Scientist: The target is a rhodanese-related sulfurtransferase, with this sequence: MDGEIGHEELEAILENGTDARVVDIRSPGAYERGHIPGSENVPLQQLVDDIEQFAGAERVVTVCPHGKSSVQAARLIASYEEFSGRAESFGPGLSAWDGPIESGRGEAETAGEGAGAPADEGPDAPF

The starting nanobody, numbered sequentially along its chain, is: QVQLQESGGGLVQPGGSLRLSCAASGTDLEDNLLGWYRQAPGKERELVASIFSAGTTGYAESVEGRFTISRDNVKNTLYLQMNSLKPEDTAMYYCRDIDTDSWGQGTQVTVSS

Predicted structure:
Amino acid sequence: MDGEIGHEELEAILENGTDARVVDIRSPGAYERGHIPGSENVPLQQLVDDIEQFAGAERVVTVCPHGKSSVQAARLIASYEEFSGRAESFGPGLSAWDGPIESGRGEAETAGEGAGAPADEGPDAPF
Amino acid sequence: QVQLQESGGGLVQPGGSLRLSCAASGTDLEDNLLGWYRQAPGKERELVASIFSAGTTGYAESVEGRFTISRDNVKNTLYLQMNSLKPEDTAMYYCRDIDTDSWGQGTQVTVSS
Repeated sequence: MDGEIGHEELEAILENGTDARVVDIRSPGAYERGHIPGSENVPLQQLVDDIEQFAGAERVVTVCPHGKSSVQAARLIASYEEFSGRAESFGPGLSAWDGPIESGRGEAETAGEGAGAPADEGPDAPF
Repeated sequence: QVQLQESGGGLVQPGGSLRLSCAASGTDLEDNLLGWYRQAPGKERELVASIFSAGTTGYAESVEGRFTISRDNVKNTLYLQMNSLKPEDTAMYYCRDIDTDSWGQGTQVTVSS
């Protein structure tokens, strides 16, 4: 794992449109009710099965509610033999994130991509 | 120094079960990211199951529903319960503490009629 990043680095990644992937490891329900814009959902319990998607990725930043599980998710990604990029975690976690939030479950959303409150639907969705 | 010792491998018929154990010393497994890996003859070592410090588990598709990873924090031991074993599960099985990058020596599982 290549370390933890803070608010300023994550905001810069989101604004500059880099090739970094922001990976939200919460449940699909928690993600759909509110997530960082541009992030993708790879739930923690699916990460082993989905690990091959990170082959050739240049930079991955993992995100969870409190910045603890995302450290281990980043370490798991960094340990994957076909991954040669940078794997980092967002240390403050979503509970401390005060930037933009959007909701998203595709075009069938009740209010499109509007922000939603986090909800408790999965194993790692405490807020 | 972290030391990991696997046991519980052996010869079993298709459809059978085995329980692998990995006893740890020099670290507490409770707070660490742990995994079971396997290496079949002529193949690359692959991750088959992991358990995170908070208790969330993950599995490779090839073993989902048949294998269960678990941890006993009192005994400081990692387990892999393997059910409905297939010939394709034949491999050397390794436990790993991913946080410390520590490997056991491996235990052989052979599934043959």

Colleague: All the structures and binding changes here are computed predictions, not experimental observations.

Scientist: What does Phe52Ile do in the nanobody's CDR2?

Colleague: Predicted affinity falls. Like the phenylalanine, isoleucine rests against the target's Leu44 and Gln72, so the contacts don't explain the loss. The starting design remains the incumbent, our best so far.

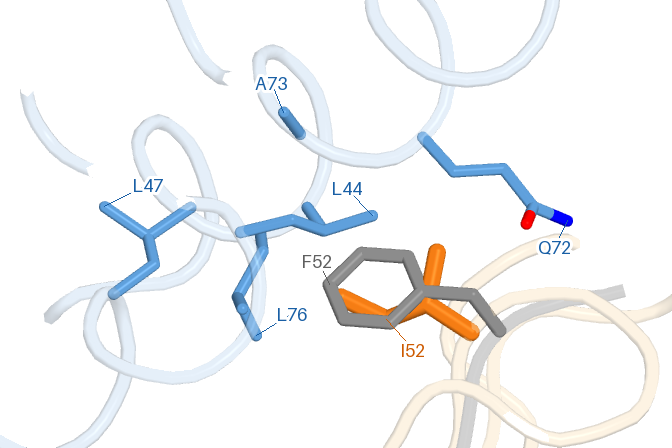
Phe52Ile near the target's Leu44, Gln72 and Leu76, with the old side chain gray, the new one orange and target residues blue. Only one of the repeated predictions is pictured each time, with dashes for its possible hydrogen bonds; only those that persist from model to model count as bonds in the text.

Scientist: And Phe52Arg, at the same position?

Colleague: That design is predicted to bind far worse, and its placement on the target is uncertain. A charged side chain is probably a poor replacement for a ring lying against the target's greasy Leu44.

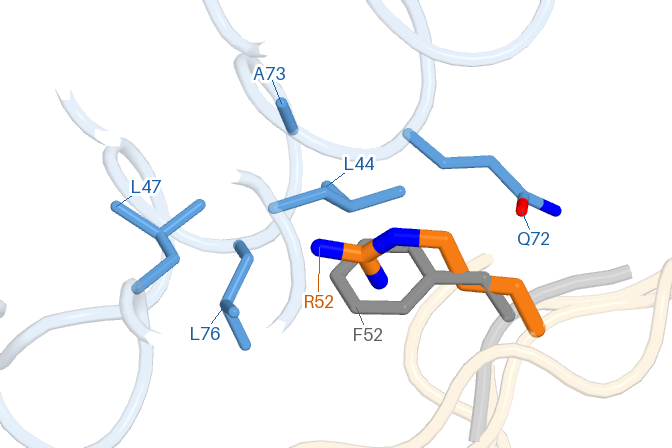
Phe52Arg laid onto the earlier design's pose, near the target's Leu44, Gln72 and Leu76.

Scientist: What about Ile98Glu in CDR3?

Colleague: Predicted affinity is much lower, with no reliable pose. The isoleucine only grazes the target's Arg75, Leu76 and Ser79. Glutamate might seem a partner for that arginine, but a charge beside the leucine may be costly.

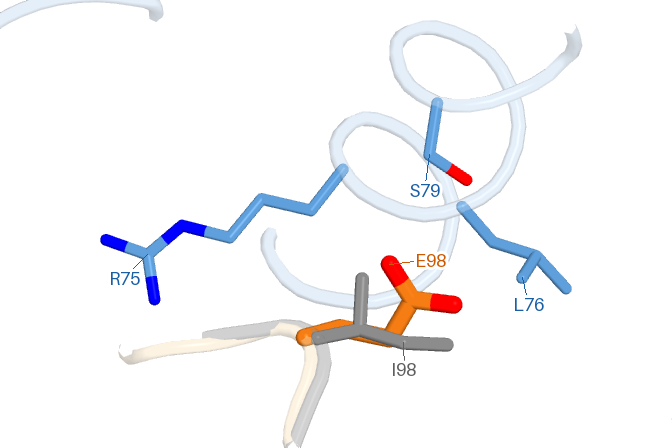
Ile98Glu with the target's Arg75, Leu76 and Ser79.

Scientist: How does Ile98Met compare with the incumbent?

Colleague: It is predicted to bind worse. Methionine does settle against the target's Leu76, which isoleucine only brushes, so the contacts leave this unexplained. Perhaps the branched, less flexible isoleucine supports the loop better. It stays.

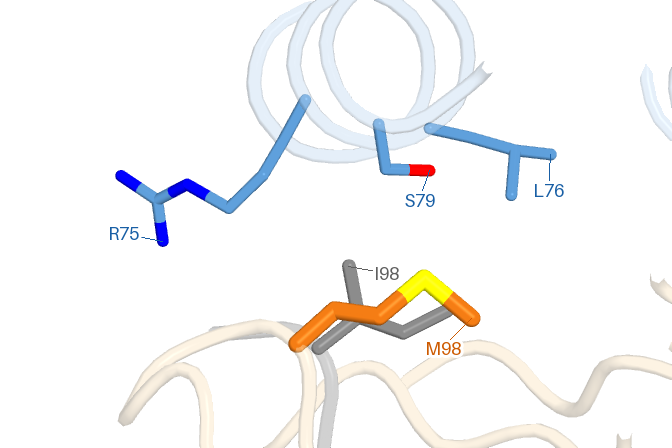
Ile98Met with the target's Arg75, Leu76 and Ser79.

Scientist: What happens with Leu33Asp in CDR1?

Colleague: Predicted affinity falls sharply, and no trustworthy pose emerges. The leucine lies across Gln72, Arg75 and Leu76 on a target helix. Aspartate is shorter and charged, and likely cannot replace that nonpolar cover.

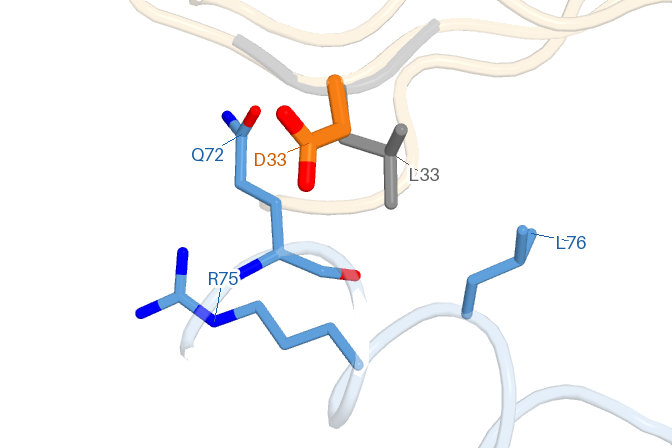
Leu33Asp laid onto the earlier design's pose, with the target's Gln72, Arg75 and Leu76.

Scientist: And Asp99Glu in CDR3?

Colleague: Predicted affinity rises. Aspartate already forms a salt bridge with the target's Arg75. Glutamate keeps it, lies along that arginine and adds a hydrogen bond to the target's Gln72. The extra methylene seems to give the same charge a more useful reach. This design becomes the incumbent.

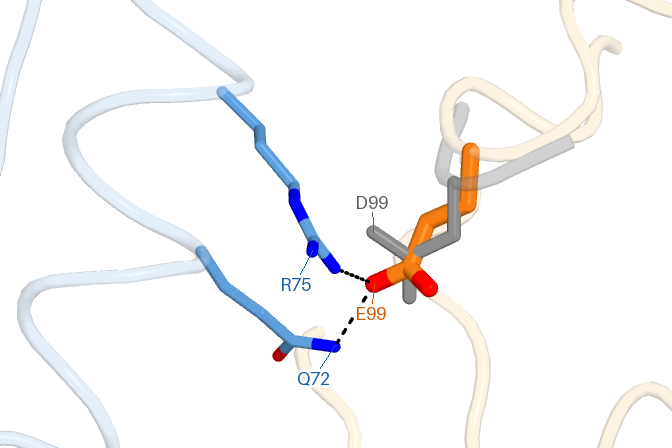
Asp99Glu with the target's Gln72 and Arg75.

Scientist: With Glu99 in place, what does Ser50Phe do in CDR2?

Colleague: The design is predicted to bind better. Serine hardly reaches the target's Val48 and Leu76, whereas phenylalanine presses against both and against Leu44, plausibly filling space over a hydrophobic patch.

The surroundings shift too. The binder's Phe52 gains contact with the target's Ser69 and Ala73, and the binder's Glu44 no longer sits near the like-charged target Glu81. Meanwhile the binder's Asp31 loses a backbone hydrogen bond to the target's Gln72, and its Thr56 leaves the target's Leu44. Phe50 is carried forward.

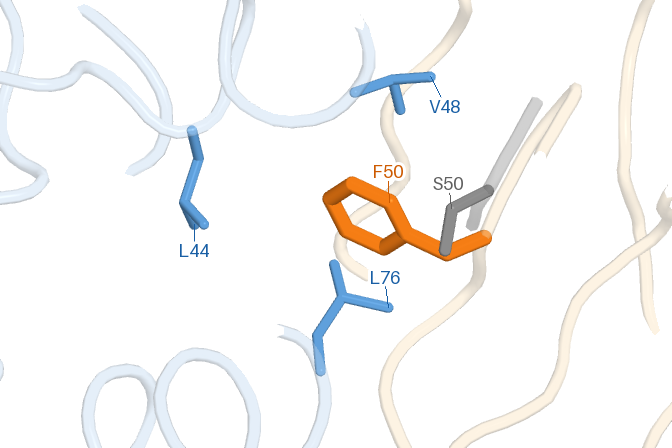
Ser50Phe with the target's Leu44, Val48 and Leu76.

Scientist: What does Phe52Ile do on this incumbent?

Colleague: This time predicted affinity is higher. Isoleucine keeps the target's Leu44, Ser69 and Gln72 but gives up Ala73. The binder's Asp31 regains its backbone hydrogen bond and its Thr56 returns to the target's Leu44. On the other hand, the Glu44 pairing with the target's Glu81 is back, and the binder's Leu47 loses the target's Leu76.

Scientist: Why would the same swap go the other way?

Colleague: The binder now carries Ser50Phe + Asp99Glu. With a ring at 50, a smaller residue at 52 may fit more comfortably, though neither earlier swap is isolated as the cause. Ile52 joins the incumbent.

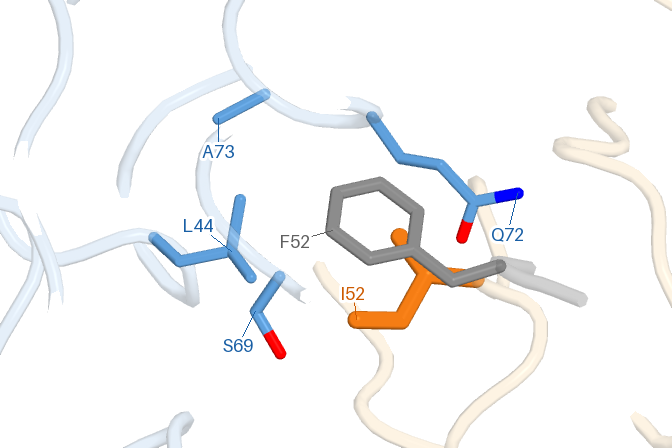
Phe52Ile with the target's Leu44, Ser69, Gln72 and Ala73.

Scientist: What about its neighbor, Ser53Leu?

Colleague: Predicted affinity is far lower. Serine hydrogen-bonds to the target's Gln72 through both backbone and side chain. Leucine keeps the backbone bond but offers only packing in place of the hydroxyl's bond, which suggests this spot needs a small polar partner.

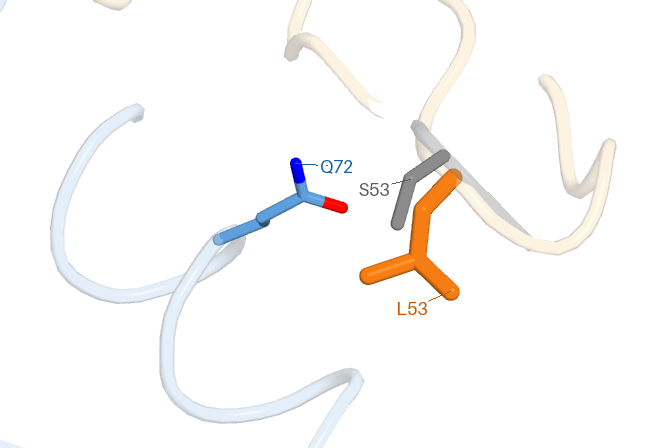
Ser53Leu with the target's Gln72.

Scientist: And Arg96Thr in CDR3?

Colleague: It is predicted to bind much worse. Arginine just skims the target's Ser79, and threonine makes no lasting contact with the target. So small a change in contact doesn't explain the drop, though the arginine may help shape the nanobody itself.

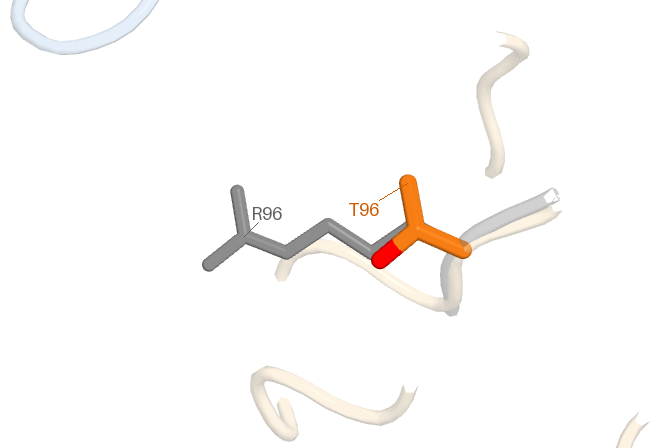
Arg96Thr, with the old binder laid onto the new pose and no target residue close enough to draw.

Scientist: How does Leu33Ser fare in CDR1?

Colleague: Predicted affinity falls a long way, and the pose is doubtful. Serine is probably too small and polar to cover the target's Gln72, Arg75 and Leu76 as leucine does. It is neutral, so aspartate's charge may not have been the whole problem earlier.

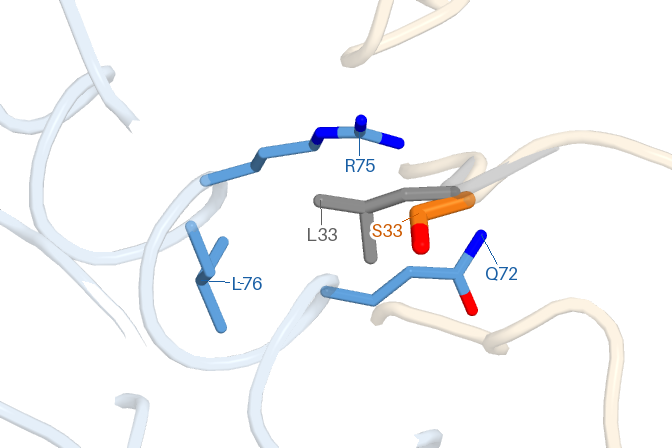
Leu33Ser laid onto the earlier design's pose, with the target's Gln72, Arg75 and Leu76.

Scientist: What does Phe50Trp give?

Colleague: A design predicted to bind far worse, without a dependable pose. Phenylalanine nestles among the target's Leu44, Val48 and Leu76, and tryptophan's larger ring system may not fit there. Taken with the original serine, this suggests a site that rewards bulk only up to a point.

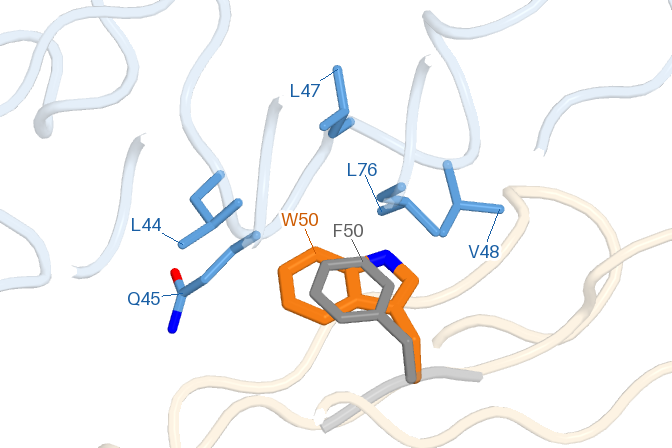
Phe50Trp near the target's Leu44, Val48 and Leu76.

Scientist: And Leu33Phe?

Colleague: Predicted affinity is again much lower, with the binder's placement unresolved. Phenylalanine is hydrophobic, but its broad, rigid ring may not sit against the target's Gln72, Arg75 and Leu76 as leucine does. Shape appears to matter here as well as greasiness.

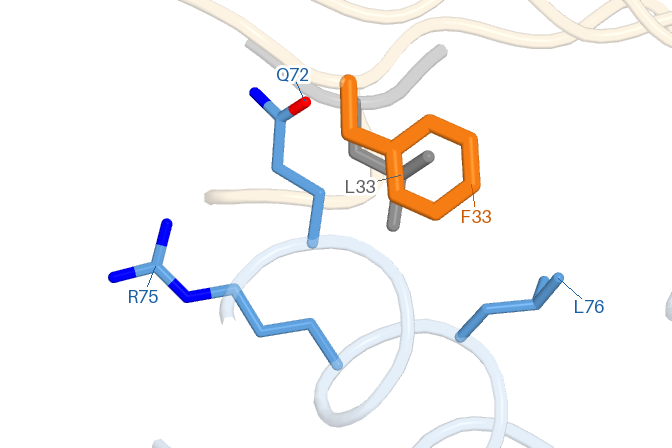
Leu33Phe with the target's Gln72, Arg75 and Leu76.

Scientist: What happens with Tyr59His in CDR2?

Colleague: Predicted affinity is about the same. Both rings make only glancing contact with the target's Gln45, Val48 and Asp49, so there seems to be little to gain or lose. The incumbent keeps its tyrosine.

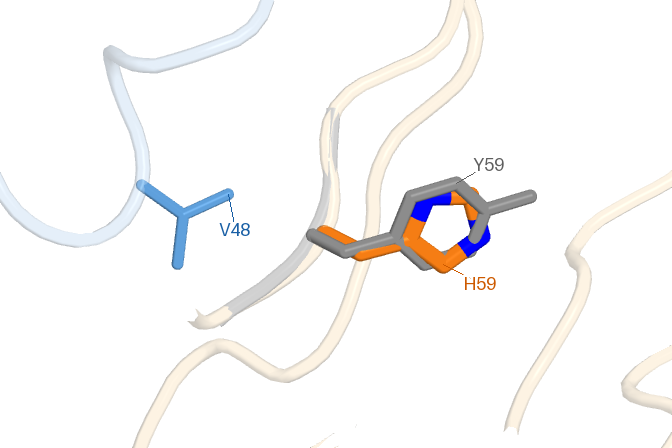
Tyr59His with the target's Val48.

Scientist: And Thr57Asn, in the same loop?

Colleague: The design is predicted to bind much worse, and its pose is uncertain. Threonine has only a faint contact with the target's Gln45, which doesn't account for the loss. Its branched side chain might help hold CDR2 in shape.

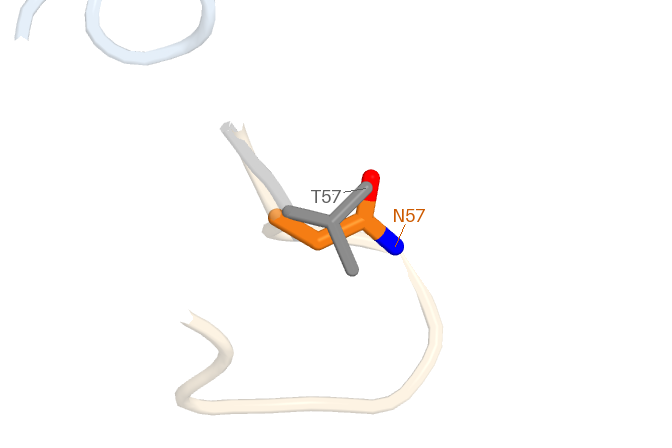
Thr57Asn laid onto the earlier design's pose, with no target residue close enough to draw.

Scientist: What about Tyr59Leu?

Colleague: Predicted affinity is essentially unchanged. Leucine, like tyrosine and histidine, stays at the fringe of the target's Gln45, Val48 and Asp49. The position appears tolerant of different chemistries, and the incumbent stands.

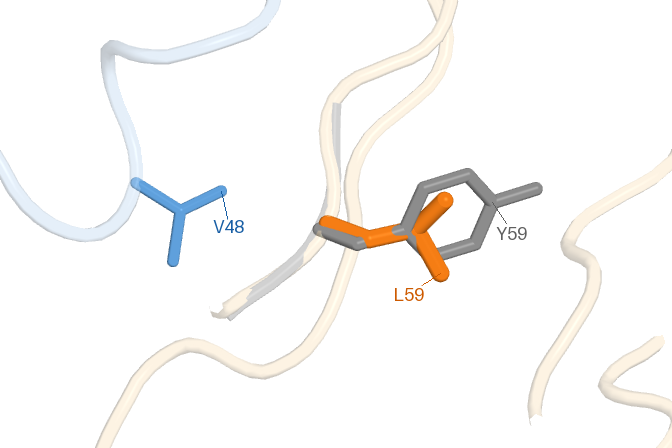
Tyr59Leu with the target's Val48.

Scientist: How does Ile52Asp do?

Colleague: Predicted affinity falls steeply. Aspartate still touches the target's Gln72 but loses Leu44 and Ser69. The binder's Asp31 and Glu99 also lose their hydrogen bonds to that glutamine. As with arginine, a charge seems ill suited to this spot, and here the disruption spreads to the other loops.

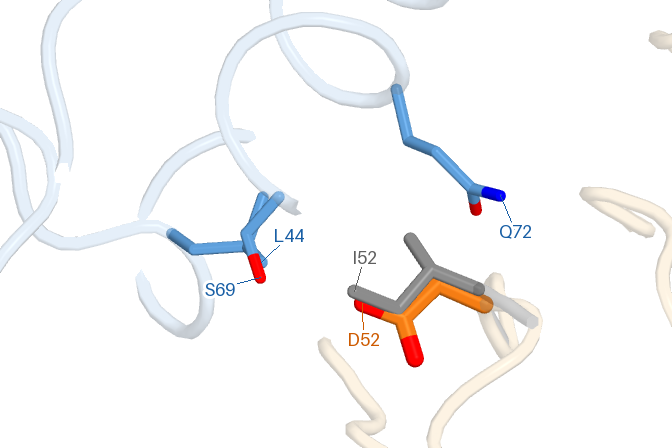
Ile52Asp with the target's Leu44, Ser69 and Gln72.

Scientist: Which design is best overall?

Colleague: The one carrying Ser50Phe + Phe52Ile + Asp99Glu. It is predicted to bind far better than the start, with a confidently modelled interface. Its sequence is: QVQLQESGGGLVQPGGSLRLSCAASGTDLEDNLLGWYRQAPGKERELVAFIISAGTTGYAESVEGRFTISRDNVKNTLYLQMNSLKPEDTAMYYCRDIETDSWGQGTQVTVSS

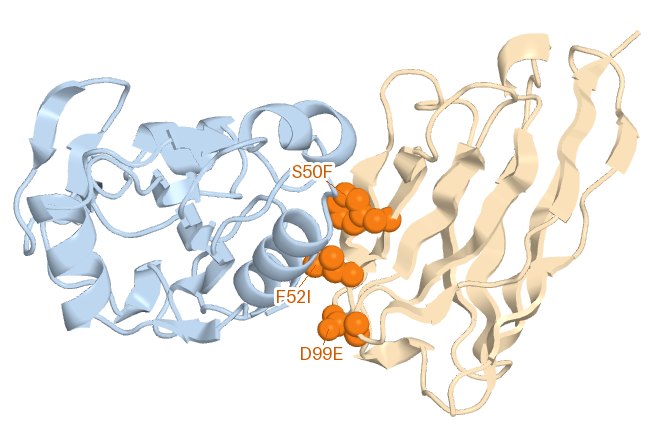
The final complex, with the target pale blue, the binder pale orange and the side chains that differ from the start as orange spheres.

Scientist: So what does this target want from a binder?

Colleague: The predictions favor well-fitted hydrophobic side chains over the target's Leu44, Val48 and Leu76. On the binder, that means leucine at 33, phenylalanine at 50 and a nonpolar residue at 52, where isoleucine is preferred once Phe50 and Glu99 are present.

Beside that patch, they favor polar partners for the target's Gln72 and Arg75. The binder's Ser53 and the backbone of its Asp31 hydrogen-bond to the glutamine, while its Glu99 reaches both the glutamine and the arginine.

They disfavor charges at binder positions 33, 52 and 98, serine or phenylalanine at 33, tryptophan at 50 and leucine at 53. The binder's Thr57, Arg96 and Ile98 are best retained despite their light contact with the target, whereas position 59 accepts histidine or leucine with little predicted change.